The target is a DNA-binding response regulator from the Bacteroidota/Chlorobiota group.

Target sequence: MKKIRLLIIEDNRLLREGLTEVLKREPDFEVITAIQTDEKMLTKIQTSDIDVVLLDLGLQSYDSLDVVKLFRKNDKNVKMVLMGLFATHSEVLDFVECGVKGFILKNATVDDFLTTIRAVAKGEKVLPAYLTDSLFAQIIEQSLNGPEGERKIIESVQMTQREKEVIELIAEGLTNKEIGQKLYISPHTIKSHVHNILEKLTLHSRLQIAKYAHDKESSAINDEAG

Starting minibinder sequence: SEEEEFESFLKQLRKLLKEKLGLSDEEIKQVMNTAKKLFKFFKKKKKGKAPPYIYLKFPDIEPALQRIIELFFAIFFFALFSED

Folding the sequences together gives this model.
């Protein structure tokens, strides 16, 4: 039986030891270690034998986002799960951007931990429901205003002025009602613009893929030389 | 209706995945299943009955292709399920 190998990073001793005992009881889990943070331990952690890291948001001495960045530099295959959430939308979205795959709320049950760990180990993303609208808006905003690589897809689409106005307001998080009020158009008209944008994305995606595949082939040749 | 718009979206999505992005049948199945999960989740959310977590799985594909799919989803689901 292949076990999910766990690392727990939690400064609160009672929670760290209690969570360890609960998770150890599962036949499909192996708690490799459970640690508190200090500079020496974080710099010495080897993740080659770890499938999932459970990281507490409320570390006493370290910013949890910096810990995520450290693990991401060391091993891209290790899957990070953030626990103890009641943080703001903006803080949680930073963790999503850094590649955190799972999120466990502060009021979570044992079953929430078990289900989330298993899902993330299988390659799923587990998101709190309250994040979904903000995440979608952020994906669109990054395509409009983010780094050059993120903008290439939307820049290849020849949108009308009205389509640009609609997509920009969607990226700001406005509802269809708010967009309609601002642009003096009906919800039906907004949906028509969205359908046109989606159609244009379908038409132009081939050009973007060809450019990306060309760059990828160059990178793959270099990697193979290693 | 939302159901009719979603069925139209699924047809457009399948065309994108197969004809434009060149995904395998298995990869397409995973993306289509994720779209259906999102539709069901947002319908429940609109009624105030969403579960506290959503579980999403995408195939292991090139990051640029993943971003195209994510953008396609974000635009459609935001527009369809944005509050009136």
């Amino acid at each position: 039986m292949k076990k999910i190998r766990l690392l727990i990073i939690e400064d609160n001793r009672l929670l760290r030891e209690g969570l360890t005992e609960v998770l150890k009881r599962e036949p499909d889990f192996e708690v490799i270690t459970a640690i508190q943070t200090d500079e020496k331990m974080l710099t010495k952690i080897q993740t080659s034998d770890i499938d999932v890291v459970l990281l507490d948001l409320g570390l006493q001495s370290y910013d949890s986002l910096d810990v995520v960045k450290l693990f991401r530099k060391n091993d891209k295959n290790v899957k990070m799960v953030l626990m103890g959430l009641f943080a703001t939308h903006s803080e949680v979205l930073d963790f999503v951007e850094c590649g955190v795959k799972g999120f466990i709320l502060k009021n979570a049950t044992v079953d929430d931990f078990l289900t989330t760990i298993r899902a993330v180990a299988k390659g799923e993303k587990v998101l709190p429901a309250y994040l979904t609208d903000s995440l979608f808006a952020q994906i669109i905003e990054q395509s409009l205003n983010g780094p050059e690589g993120e903008r290439k897809i939307i820049e290849s689409v020849q949108m009308t002025q009205r389509e640009k106005e609609v997509i920009e307001l969607i990226a700001e998080g406005l509802t269809n009602k708010e967009i309609g009020q601002k642009l003096y158009i009906s919800p039906h008209t907004i949906k028509s613009h969205v359908h046109n944008i989606l159609e244009k994305l379908t038409l132009h995606s081939r050009l973007q893929i060809a450019k990306y595949a060309h760059d990828k082939e160059s990178s793959a040749i270099n990697d193979e030389a290693g | 209706s939302e159901e009719e718009e979603f069925e139209s979206f699924l047809k457009q999505l399948r065309k994108l995945l197969k004809e434009k992005l060149g995904l395998s049948d298995e990869e397409i199945k995973q993306v289509m299943n994720t779209a259906k999960k999102l539709f069901k989740f947002f319908k429940k959310k609109k009624k105030g009955k969403a579960p506290p977590y959503i579980y999403l799985k995408f195939p292991d594909i090139e990051p640029a292709l993943q971003r195209i799919i994510e953008l396609f989803f974000a635009i459609f689901f935001f527009a369809l399920f944005s509050e009136d």

Every structure and change in binding described here is a computational prediction, not an experimental observation.

The first round swaps the binder's phenylalanine 41 to tyrosine and glutamate 70 to glutamine. Phe41, in helix 2, rests against target Ala129 and Thr132, while Glu70, in helix 3, touches target Ile139 and forms a salt bridge with Lys125. Predicted binding trails that of the starting design, which remains the incumbent. Tyr41 adds a hydrogen bond to the Ala129 backbone, but the salt bridge disappears, as does a hydrogen bond from binder Lys45 to Thr132. These losses probably outweigh the gain.

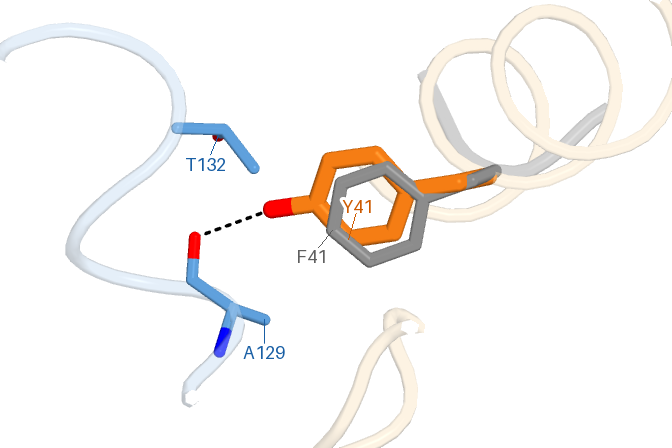
Phenylalanine 41 to tyrosine, with the old side chain gray, the new one orange, and target Ala129 and Thr132 blue. The close-ups each come from a single predicted structure, whose polar contacts are dashed; the text follows the consensus of the predictions, so the two can differ.

Round two changes lysine 57 to glycine, in a loop touching target Glu124, and phenylalanine 72 to glutamate, where helix 3 meets target Leu198. This binder is computed to bind more weakly than the incumbent. Gly57 hardly reaches Glu124, and Glu72 hydrogen-bonds to target Ser205. One polar bond seems poor compensation for lost packing and a charge placed near a hydrophobic surface.

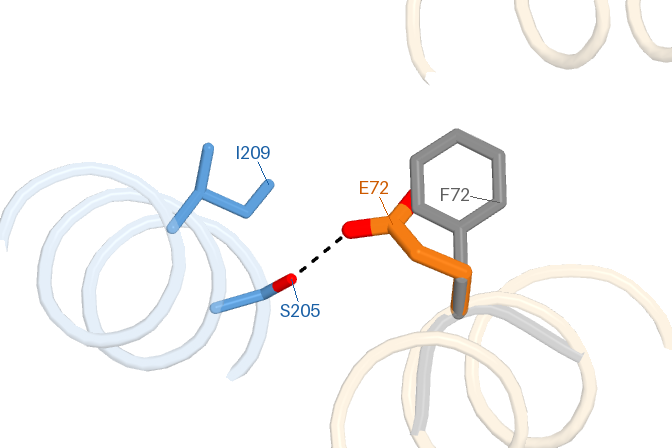
Phenylalanine 72 to glutamate near target Ser205 and Ile209, with the old binder laid onto the new pose.

Round three takes leucine 21 to tyrosine and tyrosine 55 to glutamine. Leu21, in helix 1, contacts target Ile209; Tyr55, on the binder's strand, covers target Thr115, Ala119 and Val126. Given these swaps, the variant is expected to fall short of the incumbent. Tyr21 still meets Ile209, but Gln55 gives up Thr115, suggesting that a slim amide covers this patch less well than a ring.

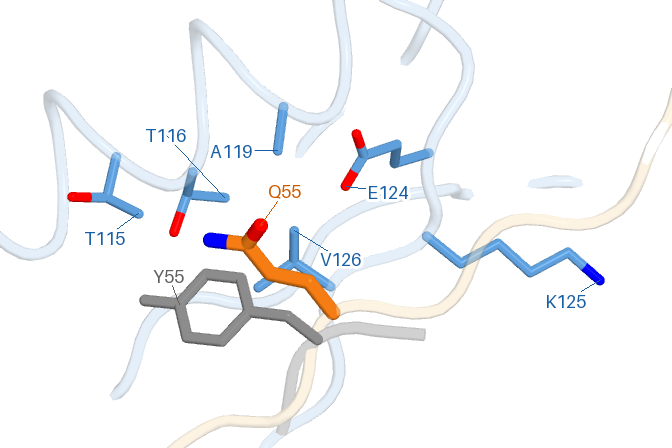
Tyrosine 55 to glutamine among target Thr115, Ala119 and Val126.

Round four pairs lysine 20 to arginine with tyrosine 53 to proline. Lys20, in helix 1, lies near the like charge of target Arg206. The strand's Tyr53 nestles against target Ile104, Leu105 and Val126 and hydrogen-bonds to the Leu105 backbone. Relative to the incumbent, the pair is predicted to strongly disfavor complex formation. No reliable bound arrangement emerges. Loss of the tyrosine's ring and hydroxyl is a plausible cause, though this round cannot separate the swaps.

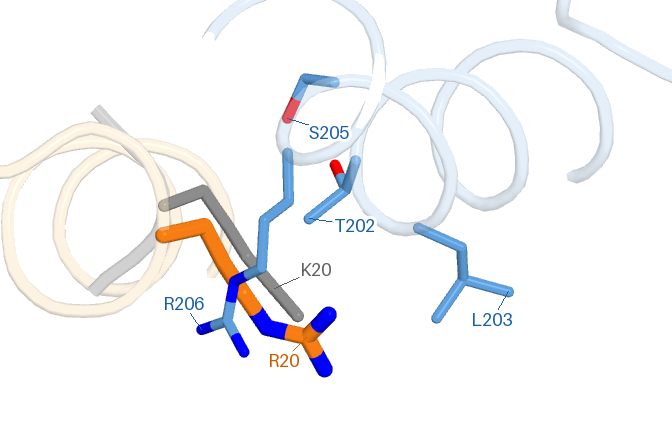
Lysine 20 to arginine near target Thr202 and Arg206, with the variant laid onto the earlier pose.

Round five alters helix 3, changing isoleucine 75 to asparagine and phenylalanine 76 to tyrosine. Both old residues touch target Leu198, and Ile75 also reaches target Ile140 and Ile167. If the swaps go ahead, the prediction is that the incumbent will be roughly matched, so it stays. The binder shifts, leaving Asn75 with glancing contacts and Tyr76 with no steady partner. New packing of binder Leu16 and Lys20 against target Val157 may compensate.

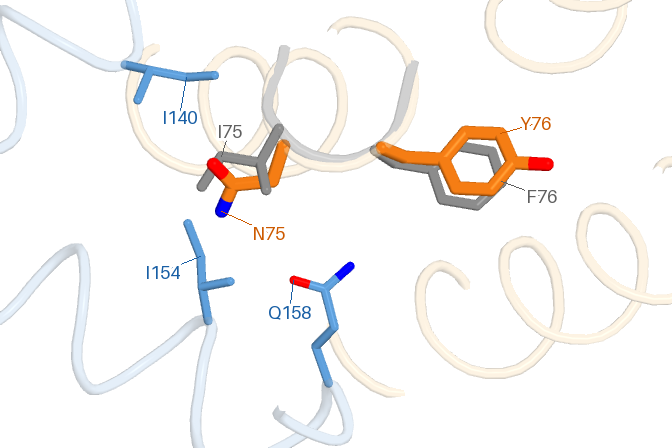
Isoleucine 75 to asparagine and phenylalanine 76 to tyrosine, with target Ile140, Ile154 and Gln158 and the old binder laid onto the new pose.

Round six swaps leucine 56 to methionine and phenylalanine 76 to arginine. Leu56, on the strand, pairs its backbone with target Lys125, while Phe76 leans on target Leu198. As modelled, this binder should bind less avidly than the incumbent. Met56 keeps the pairing and adds contact with target Leu127, while binder Glu70 loses target Ile139. Arg76 remains against Leu198, where the cost of drawing a charge away from water may explain the decline.

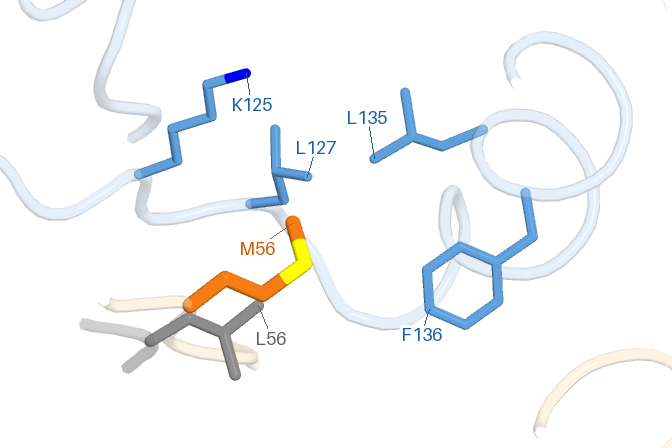
Leucine 56 to methionine beside target Lys125, Leu127, Leu135 and Phe136.

Round seven brings arginine 67 to phenylalanine and phenylalanine 78 to tryptophan, both in helix 3. Arg67 forms a salt bridge with target Glu150; Phe78 contacts target Ile170, Gly173 and Leu174. Predicted binding resembles that of the incumbent, which is retained. Phe67 spreads over target Gln142, Ser143, Glu150 and Ile153, and Trp78 adds target Asp133 and a hydrogen bond to the Leu174 backbone. The extra contact may merely offset the lost salt bridge.

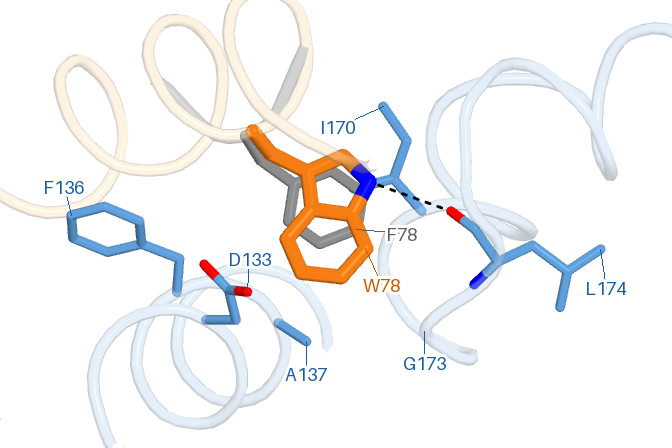
Phenylalanine 78 to tryptophan among target Asp133, Ile170, Gly173 and Leu174.

Round eight changes phenylalanine 41 to alanine, opposite target Ala129 and Thr132, and glutamate 70 to isoleucine, at the salt bridge with target Lys125. The computed binding is weaker than the incumbent's. Ala41 makes no lasting contact, and Ile70 only grazes the target. As in the first round, the broken salt bridge is a suspect, now joined by the missing ring.

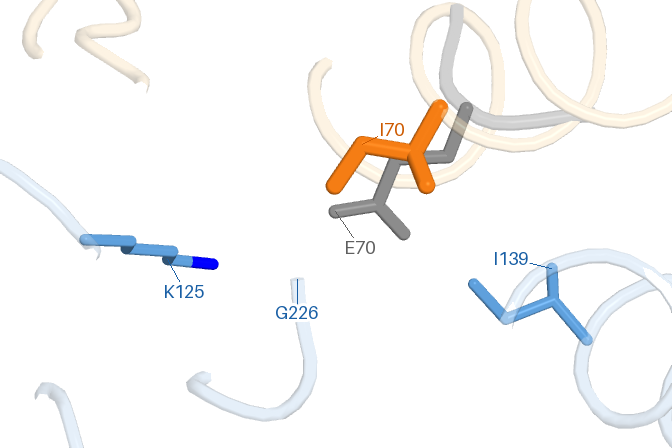
Glutamate 70 to isoleucine near target Lys125, Ile139 and Gly226.

Round nine combines lysine 20 to arginine, near target Arg206, with phenylalanine 78 to leucine, against target Ile170, Gly173 and Leu174. Given this pair, the variant is expected to surpass the incumbent, and both swaps are carried forward. Leu78 keeps Ile170 and settles against target Asp133, Phe136 and Ala137, while binder Glu83 gains a hydrogen bond to target Asn176. Arg20 merely brushes Arg206 and its neighbors. A better fit for the smaller residue at 78, reduced repulsion at 20, or both could be responsible. That arginine is tolerated here also points to Pro53 as the trouble in round four.

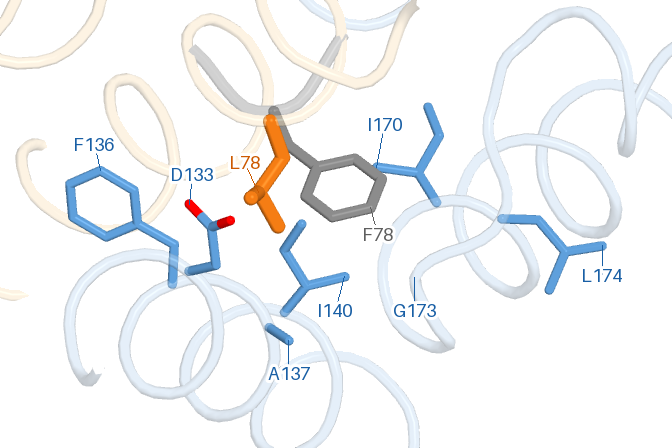
Phenylalanine 78 to leucine among target Asp133, Phe136, Ala137 and Ile170.

Round ten takes phenylalanine 9 to valine and leucine 56 to glutamate. In the new incumbent, Phe9 of helix 1 touches target Leu198, and Leu56 still pairs with the backbone of target Lys125. The swaps are predicted to leave complex formation far less favorable, and no dependable pose is found. A charge near target Leu127 might disrupt strand pairing, or the smaller valine might loosen the binder's own packing.

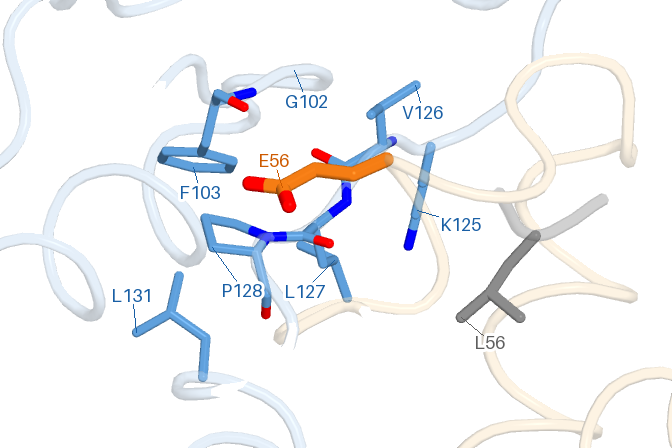
Leucine 56 to glutamate near target Lys125, Val126 and Leu127, with the variant laid onto the earlier pose.

Round eleven swaps arginine 20 to glutamine and leucine 78 to serine. Arg20 skims target Ser205, Arg206 and Ile209; Leu78 sits among target Asp133, Phe136, Ala137 and Ile170. If both are made, the incumbent will be about equalled in predicted binding, and it keeps its place. Ser78 makes only faint contact, but Gln20 meets target Thr202, and binder Ile68 and Ser82 gain target Ile209 and Thr175, respectively. Close packing at 78 appears dispensable when other contacts fill in.

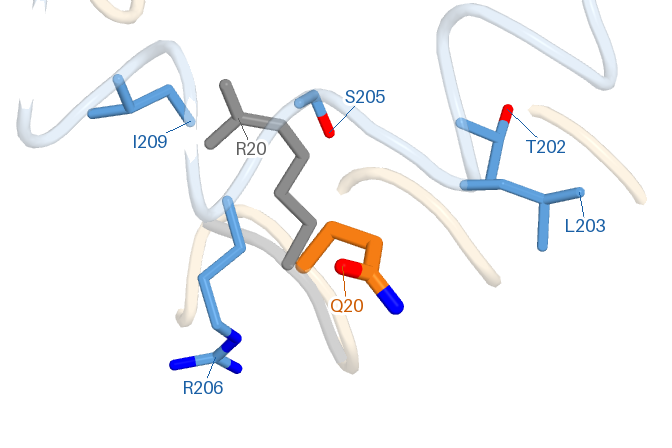
Arginine 20 to glutamine near target Thr202, Ser205, Arg206 and Ile209.

Round twelve changes glutamate 2 to isoleucine and tyrosine 53 to lysine. Glu2, in helix 1, has no steady partner, whereas Tyr53 now contacts target Ile104, Leu105, Asp112 and Val126. By prediction, this binder should bind far less avidly than the incumbent. It cannot be placed with confidence, probably because a flexible, charged lysine is no substitute for the ring on this largely hydrophobic patch.

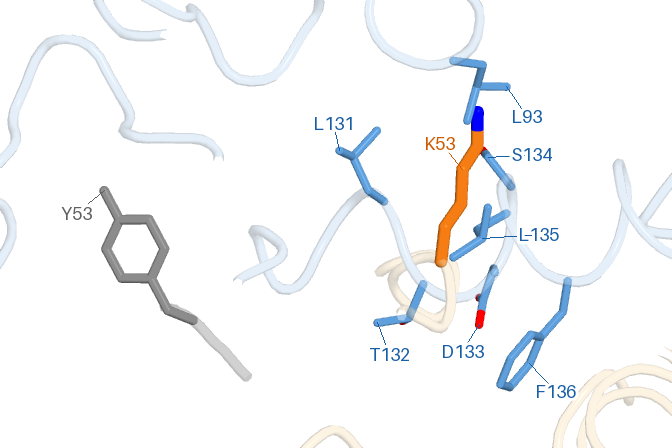
Tyrosine 53 to lysine, with target Leu93, Leu131 and Leu135 and the variant laid onto the earlier pose.

Round thirteen returns arginine 20 to lysine, at the light contact around target Arg206, and changes alanine 79 to serine, where helix 3 touches target Val194. Modelled binding is much like that of the incumbent, which stands. Lys20 lies against target Thr202 and Leu203; Ser79 adds target Ile170 and a backbone hydrogen bond to target Asn176. The tie hints that the gain in round nine owes more to position 78, although Ser79 could mask a loss.

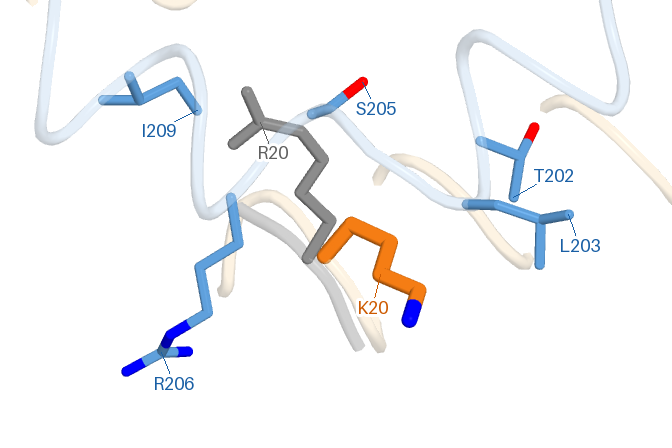
Arginine 20 to lysine beside target Thr202, Leu203 and Arg206.

Round fourteen swaps leucine 16 to phenylalanine and alanine 79 to tyrosine. Leu16, in helix 1, scarcely reaches target Thr202, and Ala79 touches only target Val194. This binder is predicted to bind more strongly than the incumbent and replaces it. Phe16 rests on Thr202, while Tyr79 extends across target Asn176, Ile190, Lys191 and Val194, its backbone hydrogen-bonding to Asn176. Binder Arg20 gains hydrogen bonds to the target backbone at Leu203 and Arg206, though binder Glu5 loses its salt bridge to Lys191. The rings likely fill unused space, but neither can be credited alone.

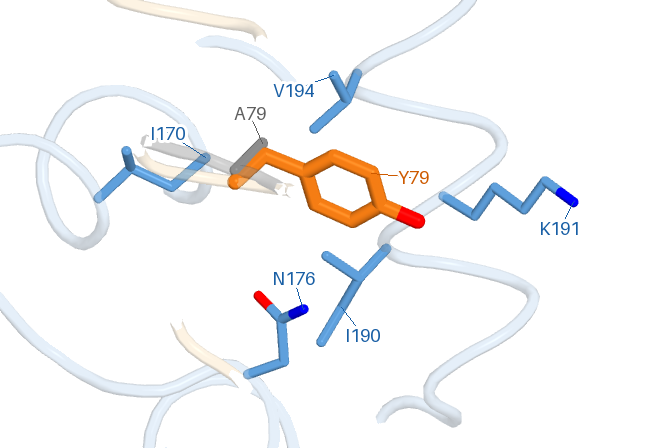
Alanine 79 to tyrosine among target Asn176, Ile190, Lys191 and Val194.

Round fifteen pairs serine 8 to glutamate with tyrosine 53 to lysine. Ser8, in helix 1, has no persistent contact, while Tyr53 holds its patch around target Ile104 and Leu105. With these swaps, the variant is expected to fall far short of the incumbent. Again no trustworthy pose appears. Since replacing Tyr53 has this effect with three different companion swaps, its loss is the likely cause.

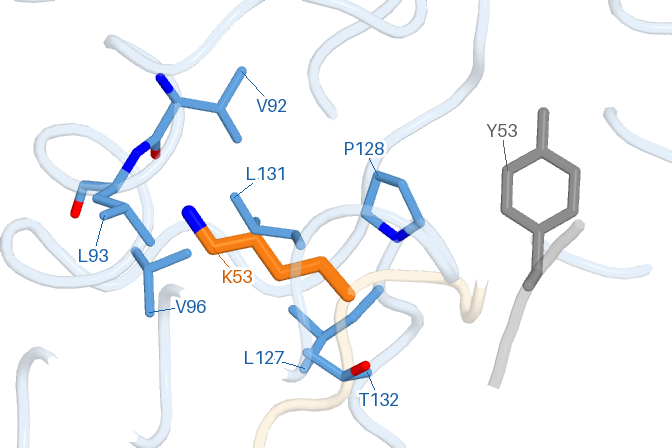
Tyrosine 53 to lysine, with target Val92, Leu93, Leu127 and Pro128 and the variant laid onto the earlier pose.

The best design overall comes from round fourteen and carries leucine 16 to phenylalanine, lysine 20 to arginine, phenylalanine 78 to leucine and alanine 79 to tyrosine. Its interface is modelled with confidence, and its predicted binding is far better than the starting design's.

Final sequence: SEEEEFESFLKQLRKFLKERLGLSDEEIKQVMNTAKKLFKFFKKKKKGKAPPYIYLKFPDIEPALQRIIELFFAIFFLYLFSED

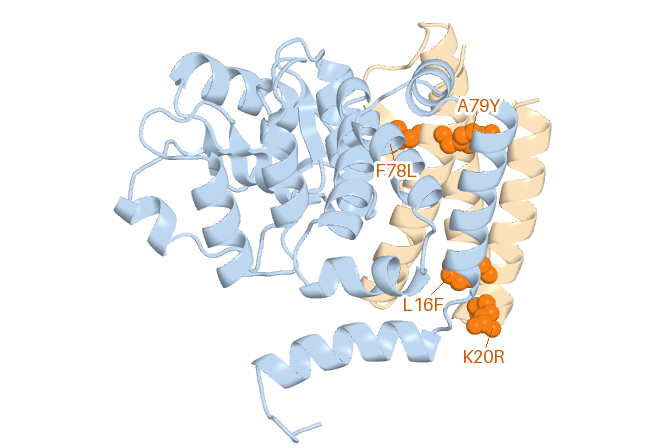
The whole final complex, with the target pale blue, the binder pale orange and side chains that differ from the start as orange spheres.

The predictions favor a binder whose residues 52 to 56 pair, backbone to backbone, with target Lys125, Leu127 and Ala129, keeping tyrosine at 53 above all, and probably tyrosine at 55 and leucine at 56. Helix 3 presents a hydrophobic face at 71, 72 and 74 to 77 toward target Phe136, Ile140 and Leu198, although a shifted pose tolerates asparagine at 75. Aromatic rings at binder 16 and 79 are favored as a pair, whereas 78 does well with leucine and needs no ring, and 20 accepts several long polar residues. Binder Phe9, Phe41 and Glu70 seem worth keeping, though Glu70's salt bridge is absent from the final model. Because swaps come in pairs, each preference is an inference. The things to avoid appear to be stripping the strand of its rings, placing charges at 56, 72 or 76, and assuming that an added hydrogen bond will improve predicted binding.